# Mutating a nanobody against a bacterial EthD family reductase

The nanobody covered a patch of the target, a bacterial EthD family reductase, where a helical segment lies beside a β-strand. The patch offered hydrophobic side chains, backbone groups available for hydrogen bonding, and charged residues around its rim.

Target sequence: SGAEPTIVLNVLYNEPSDPDAFERYYAETHLPLVDKIAGISRAVLTKGLPGPDGSKPPFYRTAQIFFADAAQMAASMGSPEGAAA

Starting nanobody (VHH) sequence: QVQLVESGGGSVQAGGSLRLSCAASGSTSRIRTYAWFRQAPGKGREGVAVIADGRSYADAVKGRFTISQDNAKNTLYLQMNSLKPEDTAMYYCAAARWILINDIPYRARFYTYWGQGTQVTVSS

This is the structural model for those sequences.
Amino acid sequence: SGAEPTIVLNVLYNEPSDPDAFERYYAETHLPLVDKIAGISRAVLTKGLPGPDGSKPPFYRTAQIFFADAAQMAASMGSPEGAAA
Amino acid sequence: QVQLVESGGGSVQAGGSLRLSCAASGSTSRIRTYAWFRQAPGKGREGVAVIADGRSYADAVKGRFTISQDNAKNTLYLQMNSLKPEDTAMYYCAAARWILINDIPYRARFYTYWGQGTQVTVSS
Repeated sequence: SGAEPTIVLNVLYNEPSDPDAFERYYAETHLPLVDKIAGISRAVLTKGLPGPDGSKPPFYRTAQIFFADAAQMAASMGSPEGAAA
Repeated sequence: QVQLVESGGGSVQAGGSLRLSCAASGSTSRIRTYAWFRQAPGKGREGVAVIADGRSYADAVKGRFTISQDNAKNTLYLQMNSLKPEDTAMYYCAAARWILINDIPYRARFYTYWGQGTQVTVSS
């Protein structure tokens, strides 16, 4: 309980021009780069779903990246690994 | 490094049951999601069950299969009941540090670590 993350970086993706190409890049390139970043305590990756009326979601995908605190987030995202992602 | 080793596969008559096990070792503290996949001959690898914050199942196995975990033993289980010939496949344990929401929960490319598989054969 005392180890619960306290800082969340929200990443928001608008609908890409080529969803199939985006999905290949996301899974095969982006996430492996993110996996190299030290200091991430958990990552929740969400795909937007159409609303009940079939309308497009406000974001194509989102990600919530959790860190222990703001200093850890700054160190992680400022690292070479963070810059590469 | 995470190593995953499956066991418990075998041959069984339709209607029977099997329990698969997956022993996880190495740097498992960062794993957030475990899953079972299966691959029948000539077909792609498909997700069967996922355990993360909760459990989810492919439609074909709902009500028949149960995924569970024993953290004290670093072991993942798949209880398979009411088996059908179409359940025949090589079954794989997989692990990832990502939690996937509203995604097709069984996309193999999101999983980093894989076992070598255990064969399940269901005869009619």

Residues were numbered sequentially along each chain, not by an antibody scheme. All structures and all changes in binding were computed, and none was measured.

In the starting model, binder CDR3 residues I99 and I101 paired backbone to backbone with the target strand at A43, L45 and K47. Binder W98 and F110 lay against the helical side, while binder D53, R97, D103 and R107 formed salt bridges. Each round mutated the best design so far, called the parent, and was compared with it.

## Round 1: D53Q+R97H+L100I+F110W

D53Q+R97H+L100I+F110W was predicted to make the binder far inferior to the parent. In the parent, D53 in CDR2 formed a salt bridge with target R42, and R97 formed one with target D35 while hydrogen bonding to the backbone of target D35 and I40. Binder L100 touched target L45, and binder F110 rested on target Y26, A27 and L31.

The variant could not be placed reliably on the target. Glutamine and a mostly neutral histidine would give up the charge pairs, and the other mutations reshaped hydrophobic contacts, but their effects could not be separated.

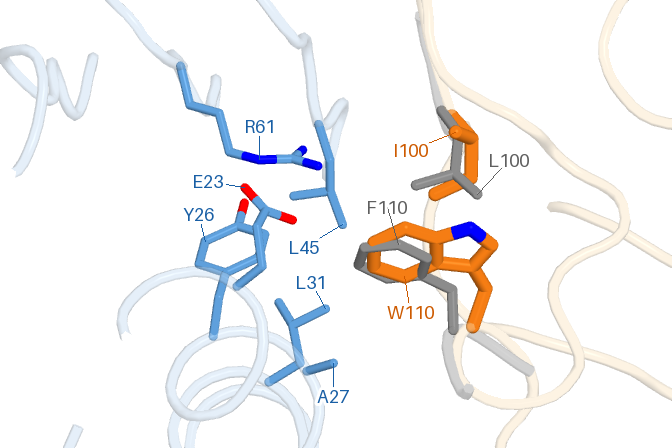
F110W and L100I near target Y26, A27, L31 and L45, with old side chains in gray, new ones in orange and target residues in blue. The close-ups each come from a single predicted structure, whose polar contacts are dashed; only those that persist from model to model count as bonds in the text.

## Round 2: D103Y

For D103Y, the computed result was a large loss of binding relative to the parent. Binder D103, in CDR3, had lain against target K47 and formed a salt bridge with target R61. With tyrosine, no dependable binding mode emerged. The mutation removed a negative charge beside basic residues and added a bulky ring, and either change may have contributed.

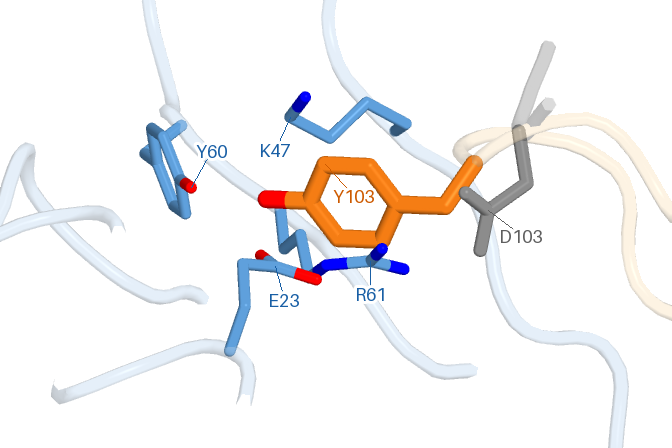
D103Y, laid onto the parent's pose, near target E23, K47, Y60 and R61.

## Round 3: N102T

Following N102T, the binder was predicted to hold the target much less tightly. Binder N102 had hydrogen bonded to the backbone of target K47 and contacted target K47 and L49, where the strand runs into a loop. The variant's position was uncertain. Threonine is also polar, but it is shorter and branches close to the backbone, so it probably could not reproduce the amide's hydrogen bond.

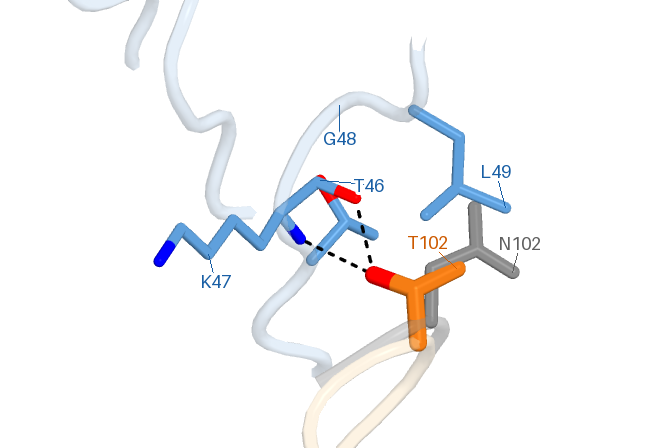
N102T beside target T46, K47, G48 and L49.

## Round 4: L100S

With L100S, the modelled association deteriorated. Binder L100 had rested on target L45, which the small, polar serine only grazed. Binder D103 also came close to the like-charged target E23. The loss suggested that target L45 was better covered by a substantial nonpolar side chain.

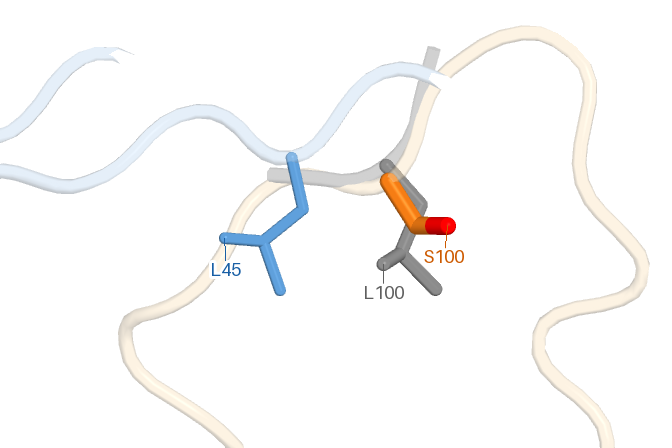
L100S opposite target L45.

## Round 5: I99A

I99A was expected to weaken binding. Binder I99 had paired with the backbone of target A43 and L45, its side chain lying across target R42 and V44. The alanine variant yielded no trustworthy complex. Alanine can make the same backbone bonds, so the likelier costs were lost side-chain contact and a weaker preference for the strand conformation.

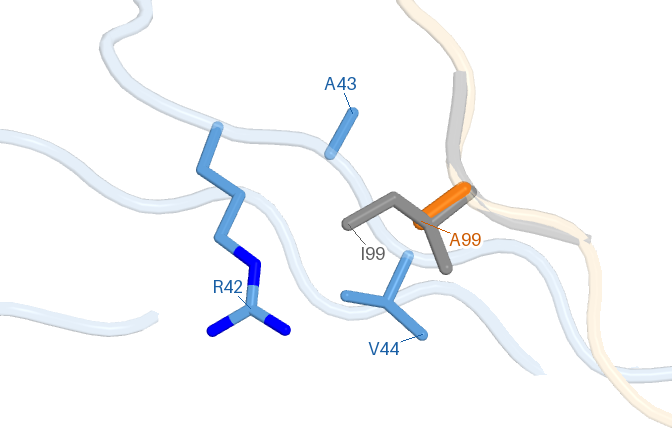
I99A beside target R42, A43 and V44.

## Round 6: D53V+N102D+D103I+F110A

D53V+N102D+D103I+F110A was computed to be a strongly affinity-reducing change. It removed the binder carboxylates that paired with target R42 and R61, the amide that bonded to the backbone of target K47, and the ring that covered target Y26, A27 and L31. No convincing pose was found, and the loss could not be assigned to any one mutation.

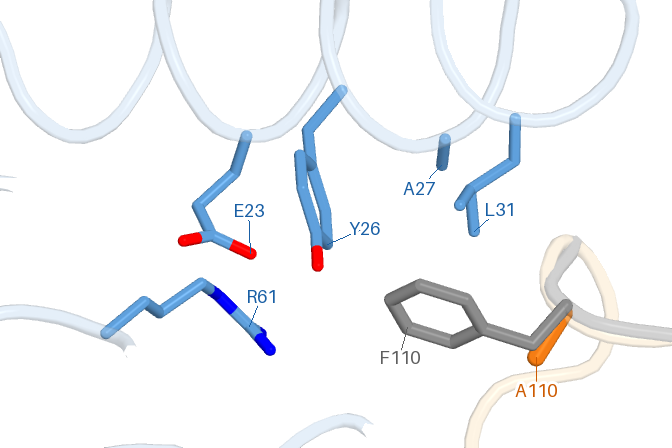
F110A, laid onto the parent's pose, near target Y26, A27 and L31.

## Round 7: W98Y

W98Y left the binder far inferior to the parent in predicted binding. Binder W98 had bridged the two halves of the site, touching target L31, V34 and D35 on the helix and A43 and L45 on the strand. The tyrosine variant had no well-defined placement. Its smaller ring and polar hydroxyl presumably filled this largely hydrophobic space less well than the indole, so aromatic character alone did not appear to be enough.

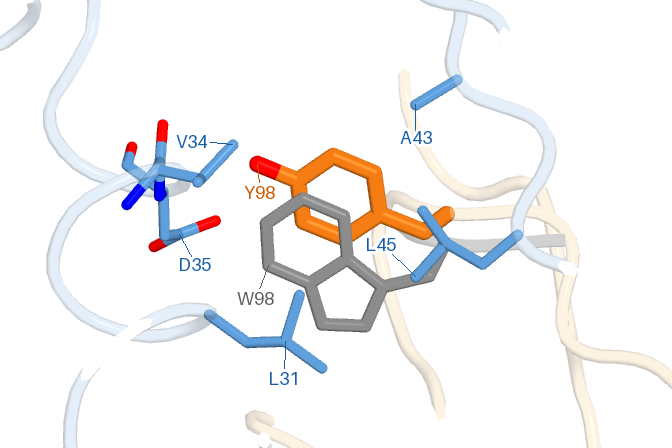
W98Y among target L31, V34, D35, A43 and L45.

## Round 8: I101Y

The calculation for I101Y gave a large loss of binding relative to the parent. Binder I101 had paired with the backbone of target L45 and K47 and leaned on target V44 and T46. How the variant would sit remained unresolved. A compact, β-branched isoleucine suits strand pairing, and the long tyrosine ring may have fitted poorly against these short side chains.

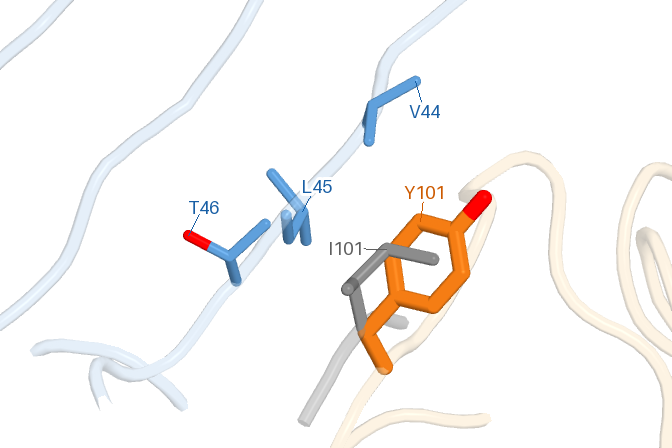
I101Y beside target V44, L45 and T46.

## Round 9: I99D+N102Y+R109I+F110V

After I99D+N102Y+R109I+F110V, the binder was expected to bind far less tightly. In the parent, binder I99 and N102 held the target strand and adjoining loop, while R109 touched target A27 and F110 covered target Y26, A27 and L31. The variant could not be positioned with confidence. Aspartate is a poor strand former and tyrosine lacks asparagine's amide, but both halves of the interface changed at once, leaving the cause open.

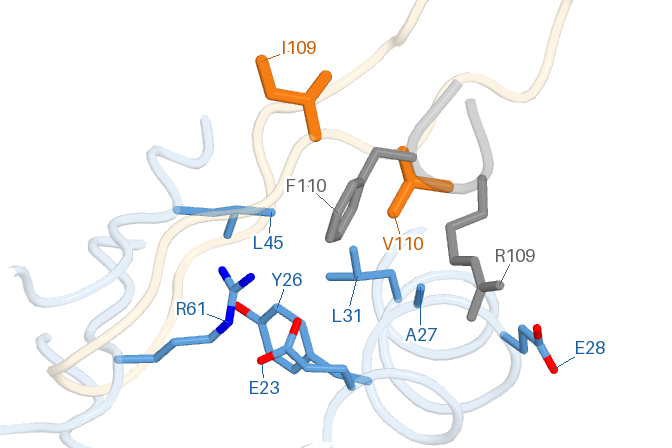
F110V and R109I, laid onto the parent's pose, near target Y26, A27, E28 and L31.

## Round 10: R30S+R32L+I99P+R107S

With R30S+R32L+I99P+R107S, the predicted association deteriorated sharply. In CDR1 of the parent, R30 had no persistent target contact, and R32 hydrogen bonded to the backbone of target S41. In CDR3, R107 formed a salt bridge with target E23 but also lay near the like-charged target R61.

No reliable complex was obtained. Proline lacks the backbone NH needed for full strand pairing at binder position 99, which made it a plausible cause, although it was not tested alone.

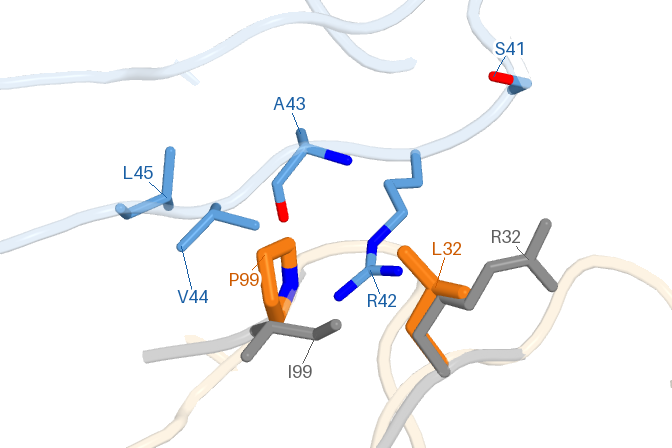
I99P and R32L, laid onto the parent's pose, near target S41, R42, A43, V44 and L45.

## Round 11: S56A

S56A was expected to improve binding, and the variant became the parent. Neither serine nor alanine at this CDR2 position made a lasting contact with the target. Elsewhere, binder R30 gained a salt bridge with target D35. The effect may have been indirect, but the contacts did not show how it arose.

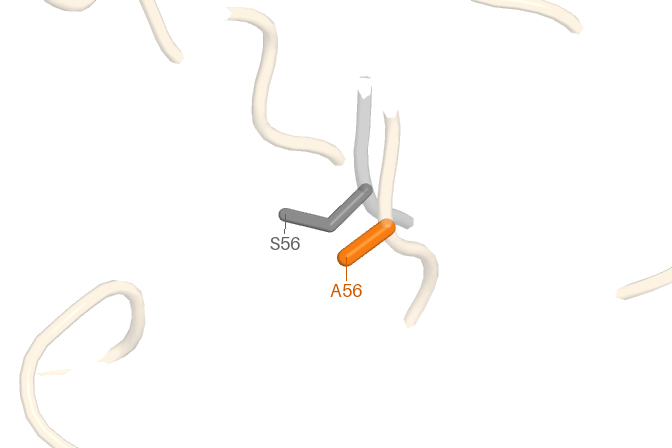
S56A, with no target residue close enough to be drawn.

## Round 12: L100F

L100F was modelled as an affinity-enhancing change and was carried forward with S56A. Binder F100 lay on target L45, as leucine had, and binder R109 gained contact with target E28. The binder lost the R30 salt bridge to target D35, the R32 hydrogen bond to target S41 and the F110 contact with target Y26.

Serine, leucine and phenylalanine thus followed a trend consistent with better coverage of target L45 by a larger nonpolar surface, although the accompanying shifts may also have mattered.

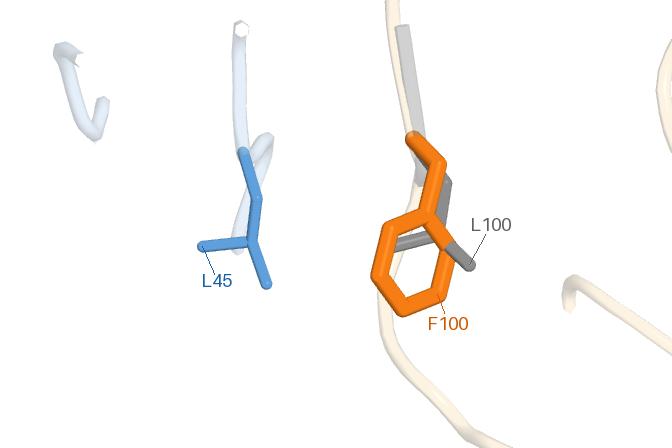
L100F opposite target L45.

## Round 13: D103I

D103I made the binder inferior to the parent in computed binding. Binder I103 kept the contact with target K47 but could not form aspartate's salt bridge with target R61. Together with D103Y, this suggested that a larger, more hydrophobic side chain was a poor exchange for aspartate at this charged edge of the site.

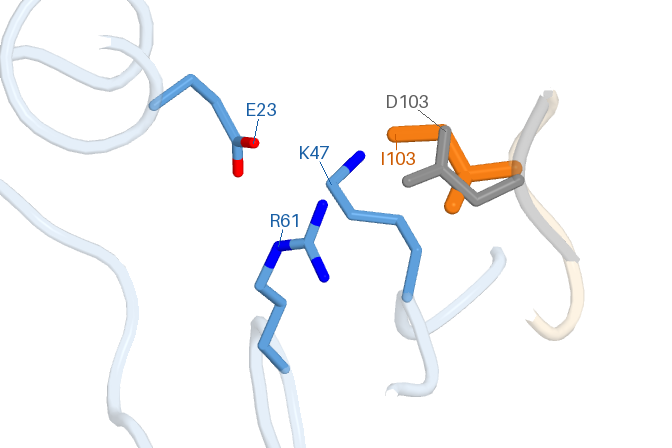
D103I near target E23, K47 and R61.

## Round 14: R30L

For R30L, the predicted result was approximate parity with the parent, and the mutation was not kept. Binder R30 had only brushed target I40 in this parent, and leucine made no consistent contact. This CDR1 side chain apparently contributed little in that setting.

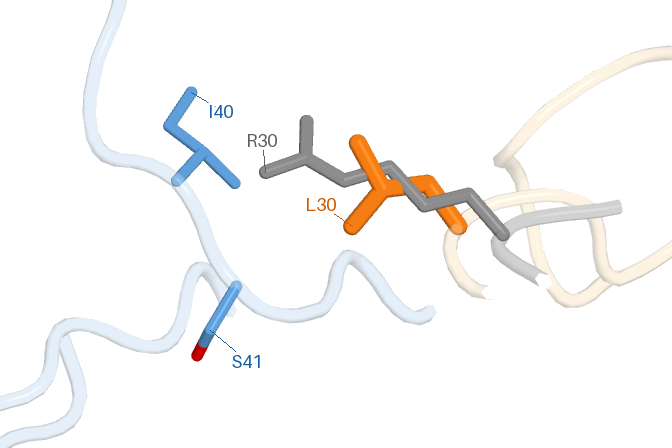
R30L near target I40 and S41.

## Round 15: I101E

Following I101E, the binder was predicted to bind less tightly. Binder E101 preserved the backbone bonds to target L45 and K47 and the contact with target T46. The variant even regained contacts from binder R32 to target S41 and from binder D53 and I99 to target R42.

The contacts therefore did not explain the loss. Possibly the carboxylate was partly shielded from water without a charged partner. As with tyrosine, the result favored the compact, nonpolar isoleucine.

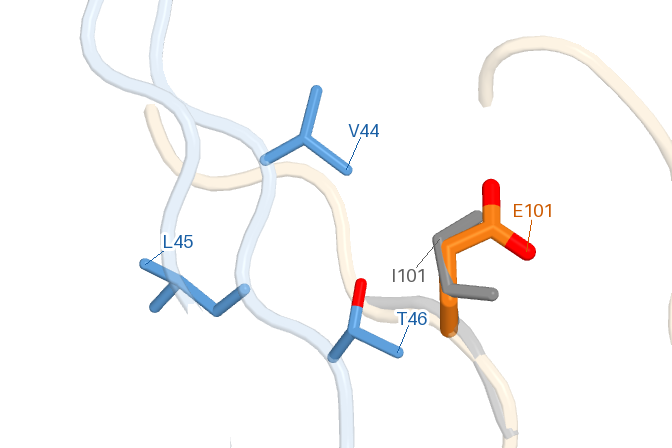
I101E beside target V44, L45 and T46.

## Round 16: I99E+D103T+R107D+F110L

With I99E+D103T+R107D+F110L, the modelled association improved, and all four mutations were kept. Binder E99 retained isoleucine's backbone pairing and its contact with target V44, and it also lay along target R42 and formed a salt bridge with it. Unlike alanine or aspartate, glutamate has enough length to offer both a nonpolar stem and a far-reaching charge.

Binder T103 still touched target K47 but gave up the salt bridge with target R61. Binder D107 left the interface, where arginine had touched target E23, and binder L110 kept target A27 but lost L31. Elsewhere, binder I101 regained target V44 and binder R109 lost target A27.

The new charge pair was a plausible source of the gain, but no mutation was isolated. The result did show that the R61 salt bridge and the ring at binder position 110 were dispensable in this combination.

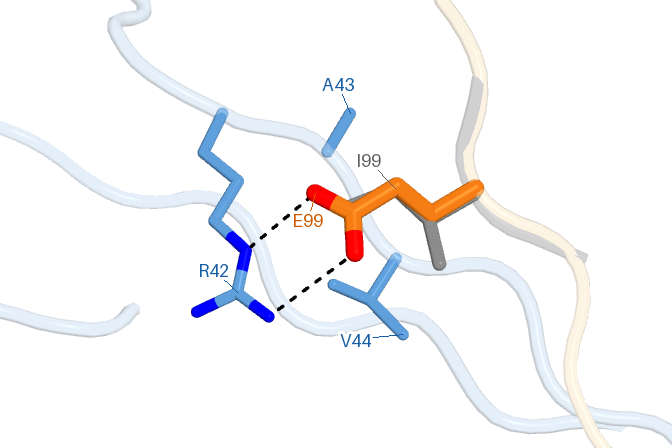
I99E beside target R42, A43 and V44.

## The final design

The best design came from round 16 and carried S56A+I99E+L100F+D103T+R107D+F110L. It was predicted to bind far better than the starting nanobody, and its interface was modelled with confidence.

Final nanobody sequence: QVQLVESGGGSVQAGGSLRLSCAASGSTSRIRTYAWFRQAPGKGREGVAVIADGRAYADAVKGRFTISQDNAKNTLYLQMNSLKPEDTAMYYCAAARWEFINTIPYDARLYTYWGQGTQVTVSS

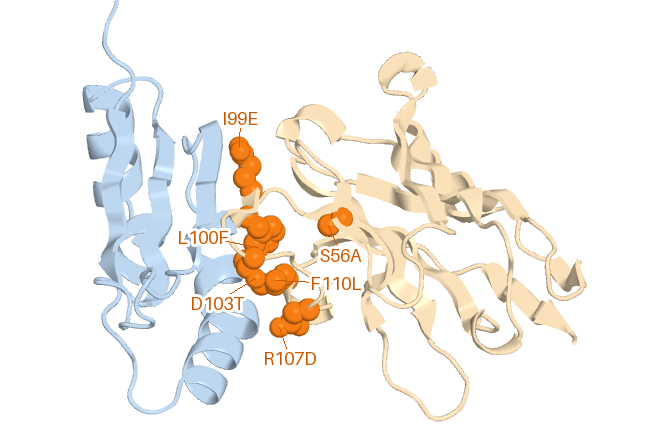
The final complex, with the target in pale blue, the binder in pale orange and side chains that differ from the start as orange spheres.

## What the predictions favored at this site

The predictions favored a CDR3 that paired with the target strand through the backbone of binder positions 99 and 101. Around that pairing, they favored tryptophan at binder position 98 between helix and strand, a large hydrophobic residue at 100 over target L45, a compact nonpolar one at 101 against target V44 and T46, and asparagine at 102 to bond with the backbone of target K47. Position 99 suited a side chain able to span target V44 and R42, with glutamate adding a complementary charge.

At the rim, the final model paired binder R97 with target D35 and binder R109 with target E28, although R109 also lay near the like-charged target R24. Binder R30 and R97 hydrogen bonded to the backbone of target I40. Alanine was preferred to serine at binder position 56 for reasons that remained unclear, while T103, D107 and L110 were supported only as a group with E99.

The substitutions to avoid, on these predictions, were tyrosine at binder position 98, alanine at 99, serine at 100, tyrosine or glutamate at 101, threonine at 102, and tyrosine or isoleucine at 103. Proline at 99 was also suspect, because it would interrupt the backbone pairing at the center of the interface.